A nanobody against the mRNA interferase MazF

The target was MazF, an RNA-cleaving toxin, here from the endosymbiont DhMRE of Dentiscutata heterogama.

Target sequence: MASGEVKKGEVYLYWIGRKEARGSEIKKIRPGVVVFTDNLNKWNYRFIVAPITKRTKTFLDFEVPVIVNNKEGLAILDQIKTVDKSRLIKKLGKLTEKEMLMIREKIDLVFD

The site combined the target's strand residues Phe36, Ile48, Lys81 and Thr82, loops carrying Asp38 to Leu40 and Asp78 to Ile80, and a helix bearing Ile107, Val110 and Phe111. The binder was a nanobody, numbered sequentially along its chain rather than by an antibody scheme.

Starting nanobody: EVQLVESGGGLVQAGGSLRLSCVASGIDIRRTVMAWYRQPPGNERDWVATIIGRITDYADSVKGRFTVSRDNAKNTLYLQMNSLEPEDTATYYCWDVNRRIWGQGTLVTVSS

Co-folded model of the target and the binder:
Amino acid sequence: MASGEVKKGEVYLYWIGRKEARGSEIKKIRPGVVVFTDNLNKWNYRFIVAPITKRTKTFLDFEVPVIVNNKEGLAILDQIKTVDKSRLIKKLGKLTEKEMLMIREKIDLVFD
Amino acid sequence: EVQLVESGGGLVQAGGSLRLSCVASGIDIRRTVMAWYRQPPGNERDWVATIIGRITDYADSVKGRFTVSRDNAKNTLYLQMNSLEPEDTATYYCWDVNRRIWGQGTLVTVSS
């Protein structure tokens, strides 16, 4: 579980999937960048996270090249998810201001 | 000044449906990260759904039963609630994520 305050532009390993009583938990762990924060109060921290893939060739306008820990990838802005803090596992780094500017520009395409 | 005004709540039997509305003024919901939250009696506010442009995301407890939509011409956010259960009883709030502004809430009571 991630500790401390989570900020826009930071990259985390996070999990997605369902925590339910079906006997098996199907979790997919992947890196992602925090694109918005939804912090109601100290107890209700939610984050809007875009996944980062290992693919480096862009095919869609919603994809932004990024570098995390010297590894290239794409932030996929049309696959963003709202997650609570407990799903953020480990901080991997932080995107540059230039990368975040590109993300902001591409997110405008999601708003129609 | 930004205002969010919810309506459409009421008493409904289990298995029924309701559509909630949130009329926004002072902002353009097309360009705003919006969310629905609910507060069951005696409990904290829980995340229900988020809408970011054309992207929607839902809490597991409502996925498949609730649908967020918006009418850009009316600057109005909707929450369509189907297959309602007593556990859905709560005051429902719309929320401007970036500006951290709540509406006044609308009460939904689901009887068994």

All structures and binding effects here are computational estimates that experiments would have to confirm. Each design was built on the best one so far, called the baseline, and compared with it.

The first design combined D57Q, N98F and R100H, and was predicted to weaken binding. In the baseline, the binder's Asp57 in CDR2 formed a salt bridge with the target's Lys81 and a hydrogen bond to the Thr82 backbone. In CDR3, Asn98 grazed the target's Phe36 and Arg100 bonded to the Asn39 backbone. The variant had no reliable docked structure, and no single edit could be blamed.

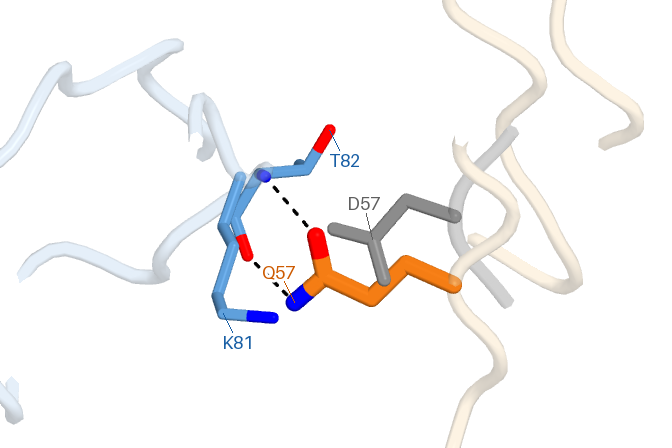
D57Q beside the target's Lys81 and Thr82, with the old side chain gray, the new one orange and target residues blue. Dashes in these pictures mark polar contacts in a single prediction; only those that persist from model to model count as bonds in the text.

I55L, in CDR2, was predicted to be tolerated. Leucine rested against the target's Asp78, Ile80 and Val110 just as isoleucine had, suggesting that the branching of this hydrophobic side chain mattered little. With no gain, the baseline kept Ile55.

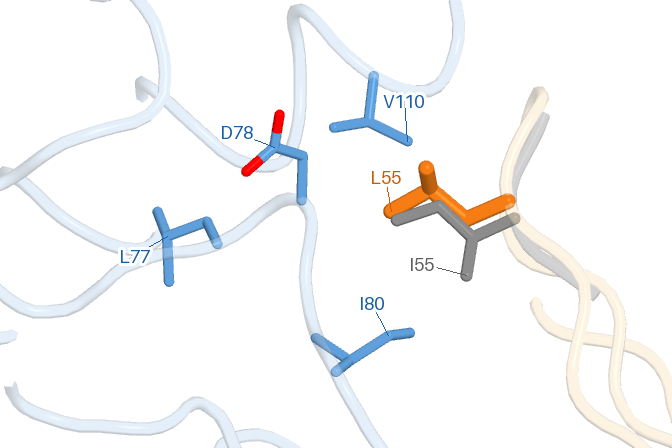
I55L with the target's Leu77, Asp78, Ile80 and Val110.

R30A, D57N and R100A together came out about level by the score and were not adopted. Position 30 in CDR1 only brushed the target's Phe111 either way. Asn57 lost the salt bridge but still lay against Lys81 and hydrogen-bonded to Thr82, while Ala100 made no lasting contact. Elsewhere, the binder's Arg31 paired with the target's Asp108 and its Tyr37 left Leu40, so gains and losses may have cancelled.

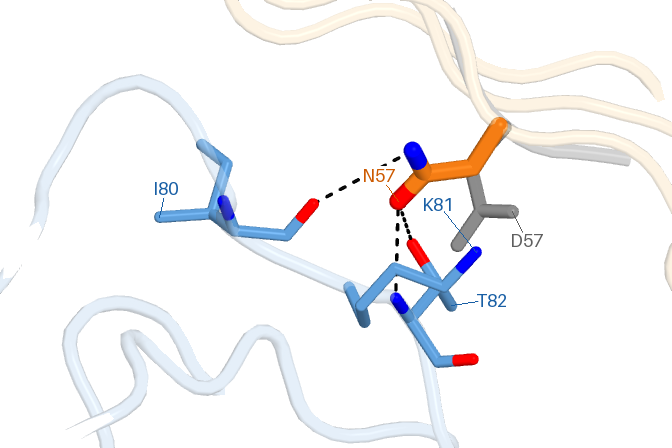
D57N with the target's Ile80, Lys81 and Thr82.

The combination of R31K, G53A and I55P was predicted to be severely damaging. The binder's Arg31 and Gly53 had only skimmed the target's helix, whereas Ile55 had packed firmly. Proline restricts the backbone and alanine needs more room than glycine, so CDR2 may have been distorted, but the complex was too uncertain to tell.

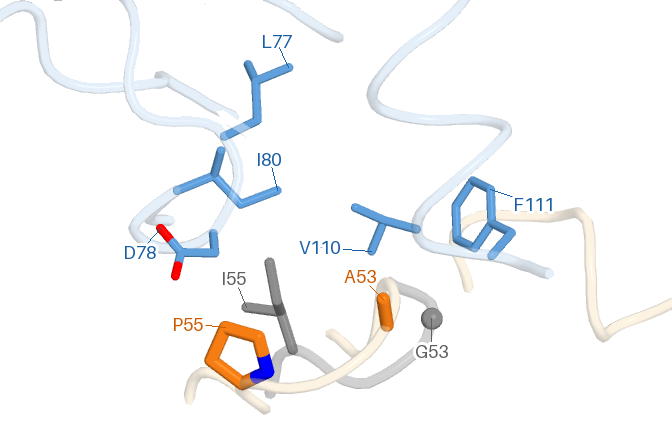
I55P and G53A with the target's Leu77, Asp78, Ile80, Val110 and Phe111.

I52R was far inferior by the score. The binder's Ile52, in CDR2, had nestled among the target's Phe36, Ile48, Ile80 and Phe111. Arginine yielded no dependable model, probably because this oily patch offered little to compensate for burying a charge.

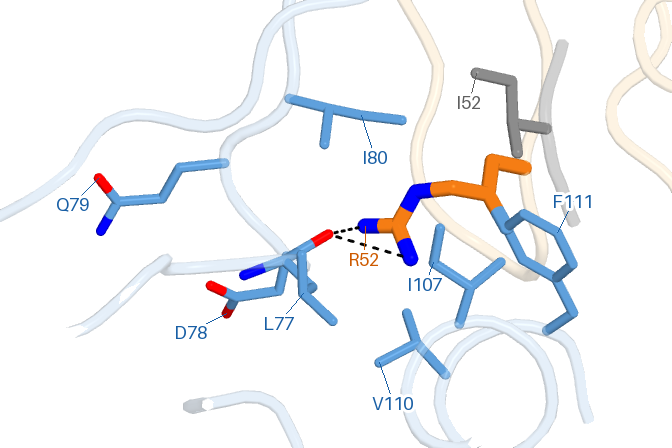
I52R with target residues including Ile80, Ile107, Val110 and Phe111.

I55W was predicted to weaken binding. No trustworthy arrangement replaced isoleucine's packing against the target's Asp78, Ile80 and Val110. Since leucine had fitted, the large, rigid indole was plausibly too bulky.

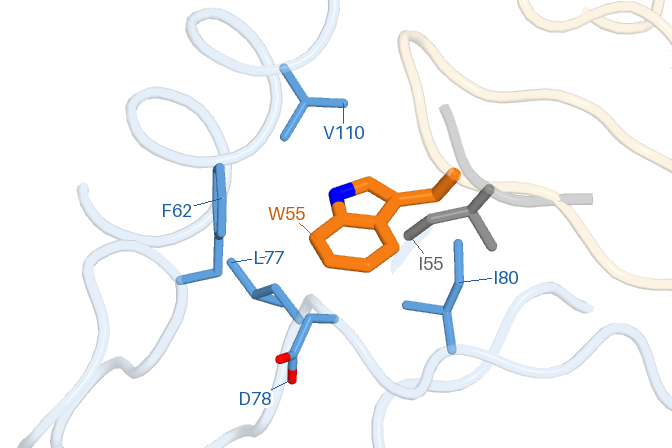
I55W with the target's Phe62, Leu77, Asp78, Ile80 and Val110.

I52E was predicted to be highly damaging, and its docking was unresolved. Charges of both signs had now failed in place of isoleucine, which suggested that the patch around the target's Ile80 and Phe111 needed a nonpolar partner.

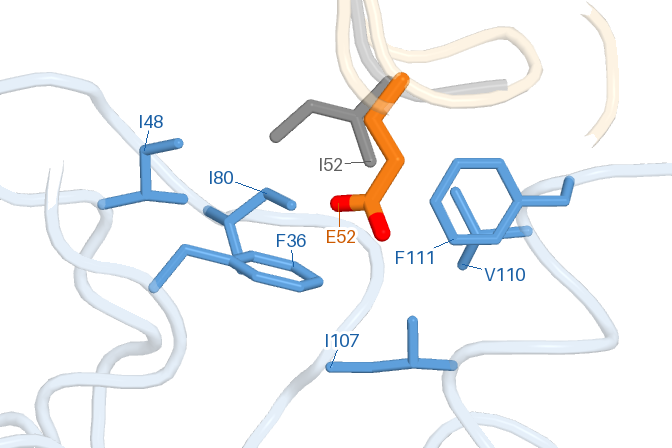
I52E, laid onto the earlier design's pose, with the target's Phe36, Ile48, Ile80 and Phe111.

I52M was predicted to strengthen binding and became the baseline. Methionine kept the contacts with the target's Phe36, Ile80 and Phe111, and exchanged Ile48 for Ile107. Its flexible, unbranched chain may have reached toward the helix more easily while remaining hydrophobic. The binder's Arg100 also moved its hydrogen bond from the Asn39 backbone to Thr37.

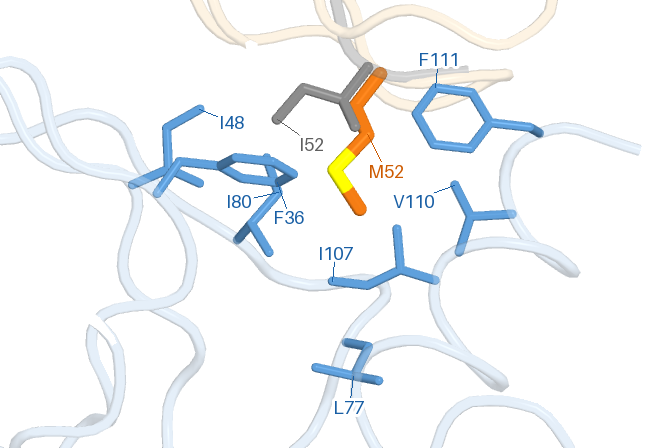
I52M with the target's Phe36, Ile48, Ile80, Ile107 and Phe111.

Next came R31G, V97F and R99N, which were superior by the score and were all carried forward. In CDR3, Val97 had no persistent contact in the current baseline, but Phe97 spread across the target's Phe36, Thr37, Asp38 and Ile48. Gly31 gave up arginine's salt bridge with the target's Asp112, and position 99 stayed clear of the interface. The binder's Tyr37, Arg45 and Trp95 gained packing along the loop from Asp38 to Leu40, while its Glu44 left the target's Trp43. The ring was an appealing explanation, though this design did not isolate it.

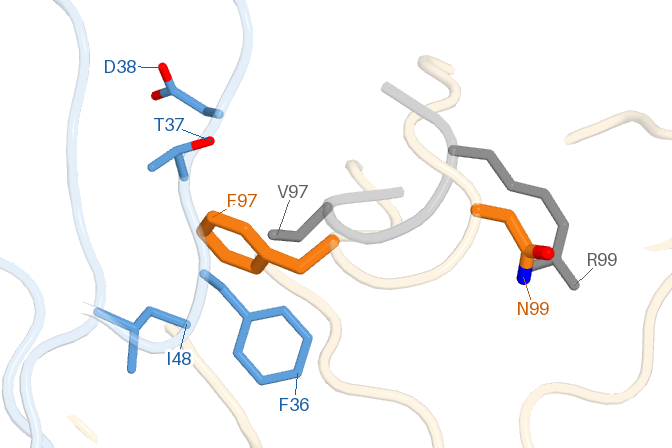
V97F and R99N with the target's Phe36, Thr37, Asp38 and Ile48.

G31L, G53S and I55F, made together, were inferior by the score. Leu31 merely grazed the target's helix, Ser53 hydrogen-bonded to the Ile107 backbone, and Phe55 added Phe62, Leu77 and Ile107 to isoleucine's partners Asp78 and Ile80. The contacts did not explain the decline, a reminder that touching more need not mean fitting better.

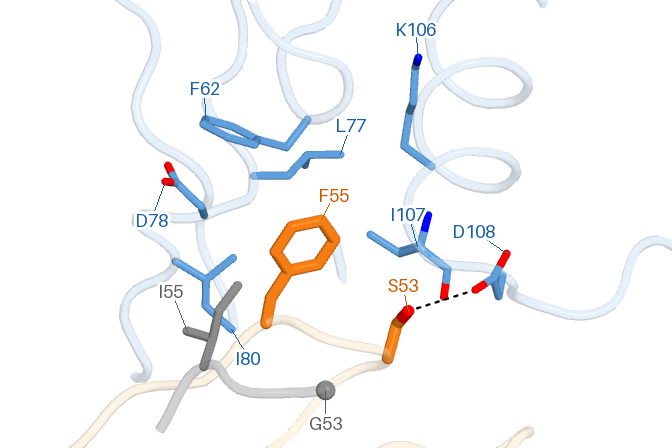
I55F and G53S with the target's Phe62, Leu77, Asp78, Ile80 and Ile107.

A design with R30K, F97E and R100Q was predicted to weaken binding sharply, and it had no credible binding mode. Position 30 had been peripheral, but Phe97's packing and Arg100's hydrogen bonds to the target's Thr37 and Asp38 were both at stake. Replacing the ring with an acid near Asp38 could have caused repulsion, although the edits were not separated.

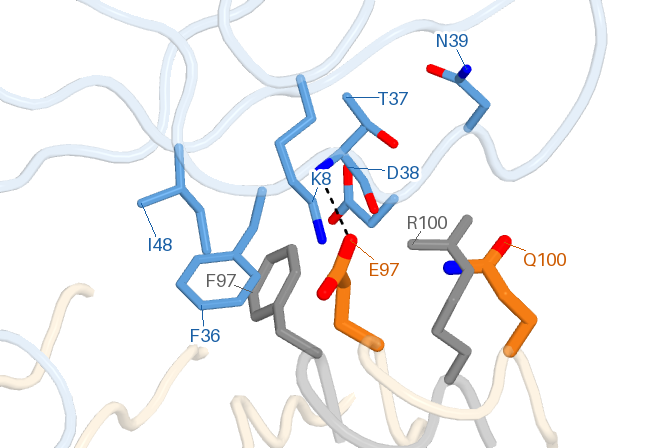
F97E and R100Q with the target's Phe36, Thr37, Asp38, Asn39 and Ile48.

Changing CDR2 with T50L, M52F and I55K proved far inferior by the score. Leucine could not supply Thr50's hydrogen bond to the target's Thr82, phenylalanine put a rigid ring where Met52 had met Ile80 and Phe111, and lysine brought charge to Ile55's packing site. Any of these might explain why no convincing complex emerged.

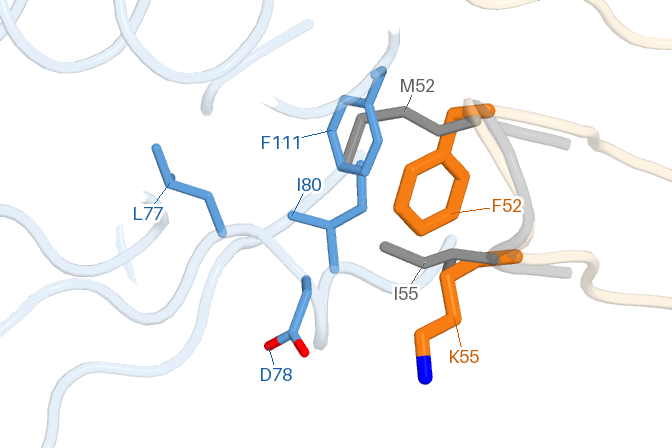
M52F and I55K with the target's Leu77, Asp78, Ile80 and Phe111.

G31E, V33I and F97L were jointly predicted to be very damaging. Glu31 still hardly reached the target's Phe111, and Ile33 in CDR1 added Ile48 and Phe111 to valine's contact with Phe36. Leu97, however, retained only Asp38. The packing gained earlier by the binder's Tyr37, Arg45 and Trp95 disappeared too, though Trp95 formed a hydrogen bond to Asp38.

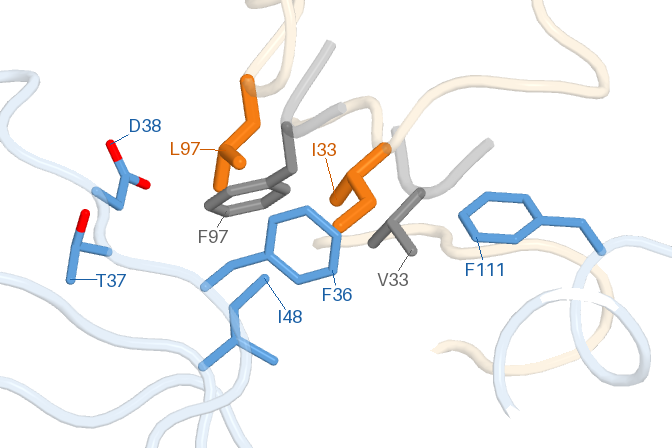
F97L and V33I with the target's Phe36, Thr37, Asp38, Ile48 and Phe111.

F97M alone was predicted to weaken binding. Methionine held on to the target's Phe36 but lost Thr37, Asp38 and Ile48, and the same supporting contacts from the binder's Tyr37, Arg45 and Trp95 vanished. Hydrophobicity alone was apparently not enough: the broad, flat ring seemed to help seat the neighbouring framework against the target's loop.

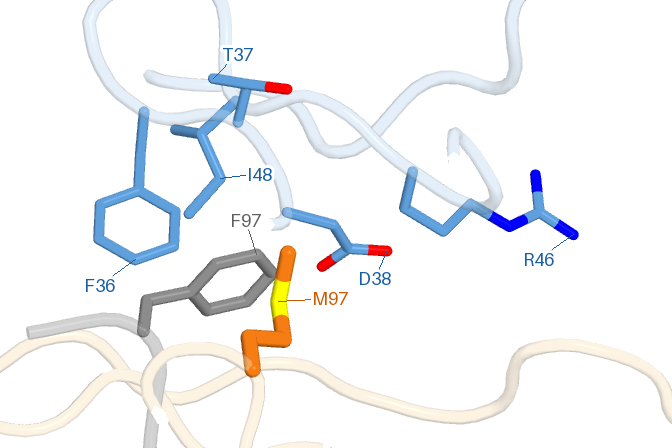
F97M with the target's Phe36, Thr37, Asp38, Arg46 and Ile48.

For T50Y, the predicted effect was severely damaging. The binder's small Thr50 had hydrogen-bonded to the target's Thr82, and the variant could not be placed with confidence. Tyrosine also has a hydroxyl, but holds it much farther out, on a ring that probably crowded the interface.

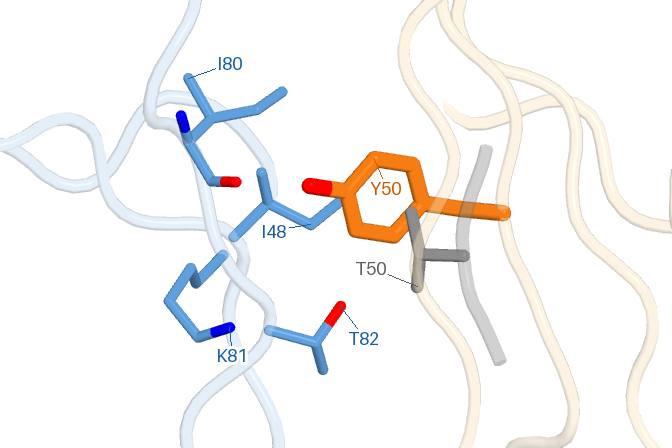
T50Y with the target's Ile48, Ile80, Lys81 and Thr82.

V33H, R54E and D57E together were markedly inferior by the score. The binder's Val33 had leaned on the target's Phe36, while Arg54 had no stable partner. Glu57 preserved the charge facing Lys81, but its extra length may have spoiled the bond to the Thr82 backbone. Without a dependable structure, the cause remained open.

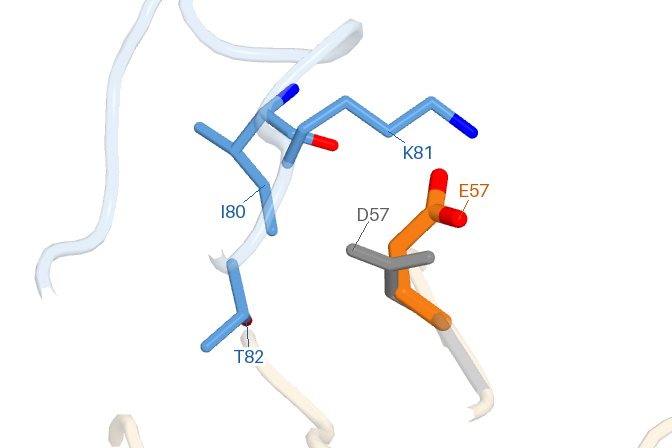
D57E, laid onto the earlier design's pose, with the target's Ile80, Lys81 and Thr82.

D57N, F97L and R100P were predicted to weaken binding greatly, leaving the docking uncertain. Asn57 had appeared in a tolerated design, so suspicion fell more on CDR3. There, leucine removed the ring beside the target's Phe36, and proline could not reproduce arginine's hydrogen bonds to Thr37 and Asp38.

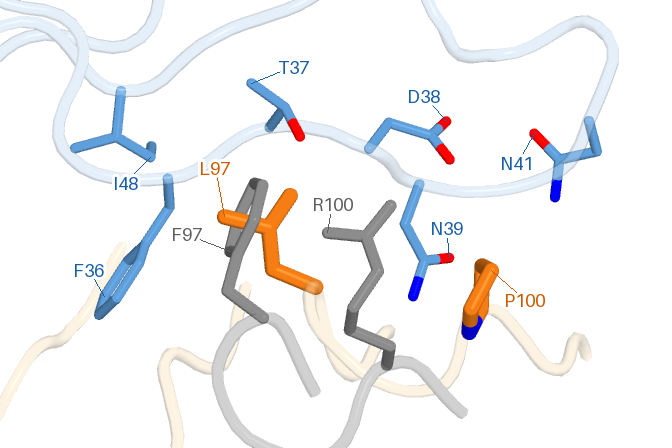
F97L and R100P with the target's Phe36, Thr37, Asp38, Asn39 and Ile48.

G31Y, in CDR1, was predicted to be advantageous and entered the baseline. Glycine had scarcely touched the target's Phe111, whereas tyrosine packed against it. An aromatic ring seemed to make use of a surface that arginine, leucine and glutamate had not settled against.

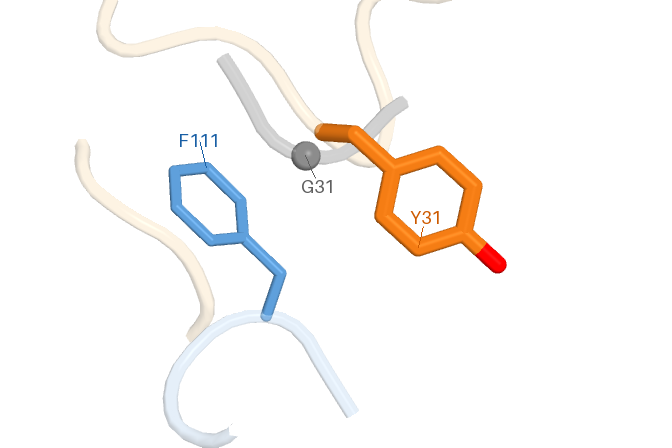
G31Y with the target's Phe111.

I55G was far inferior by the score. Isoleucine's packing on the target's Asp78 and Ile80 dwindled to a glancing touch. Removing the side chain probably left a gap and loosened CDR2.

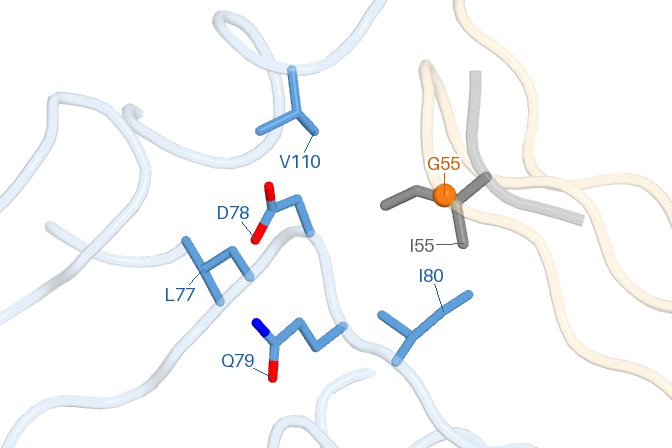
I55G with the target's Leu77, Asp78, Gln79, Ile80 and Val110.

The best design overall was the one that introduced Tyr31. It differed from the start by R31Y, I52M, V97F and R99N, had a confidently modelled interface, and was far superior to the starting nanobody by the score.

Final nanobody: EVQLVESGGGLVQAGGSLRLSCVASGIDIRYTVMAWYRQPPGNERDWVATIMGRITDYADSVKGRFTVSRDNAKNTLYLQMNSLEPEDTATYYCWDFNNRIWGQGTLVTVSS

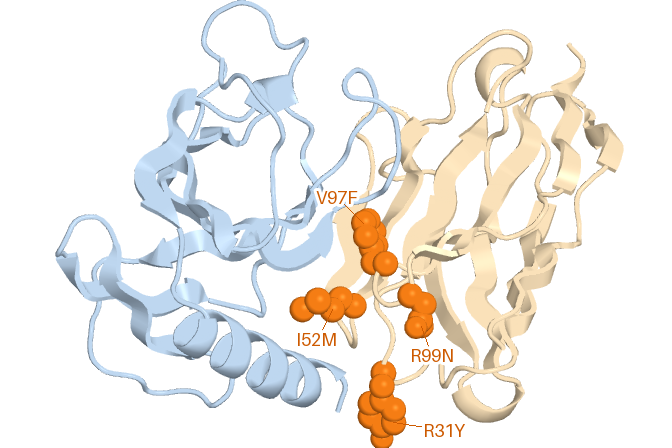
The final complex, with the target pale blue, the binder pale orange and the side chains that differ from the start as orange spheres.

For this target, the predictions favored hydrophobic side chains of well-matched shape. On the binder, that meant flexible methionine at 52 against the target's Ile80 and helix, phenylalanine at 97 across Phe36 to Asp38 and Ile48, tyrosine at 31 against Phe111, and isoleucine or leucine at 55 beside Asp78 and Ile80. Around these, the favored design kept short polar residues, Thr50 and Asp57, facing the target's Thr82 and Lys81, along with Val33 on Phe36 and framework packing on the Asp38 to Leu40 loop. Arg100 added hydrogen bonds, though one tolerated design lacked both it and the Asp57 salt bridge. The predictions argued against charge at 52, a bulky ring at 50, either tryptophan or glycine at 55, and giving up the aromatic ring at 97.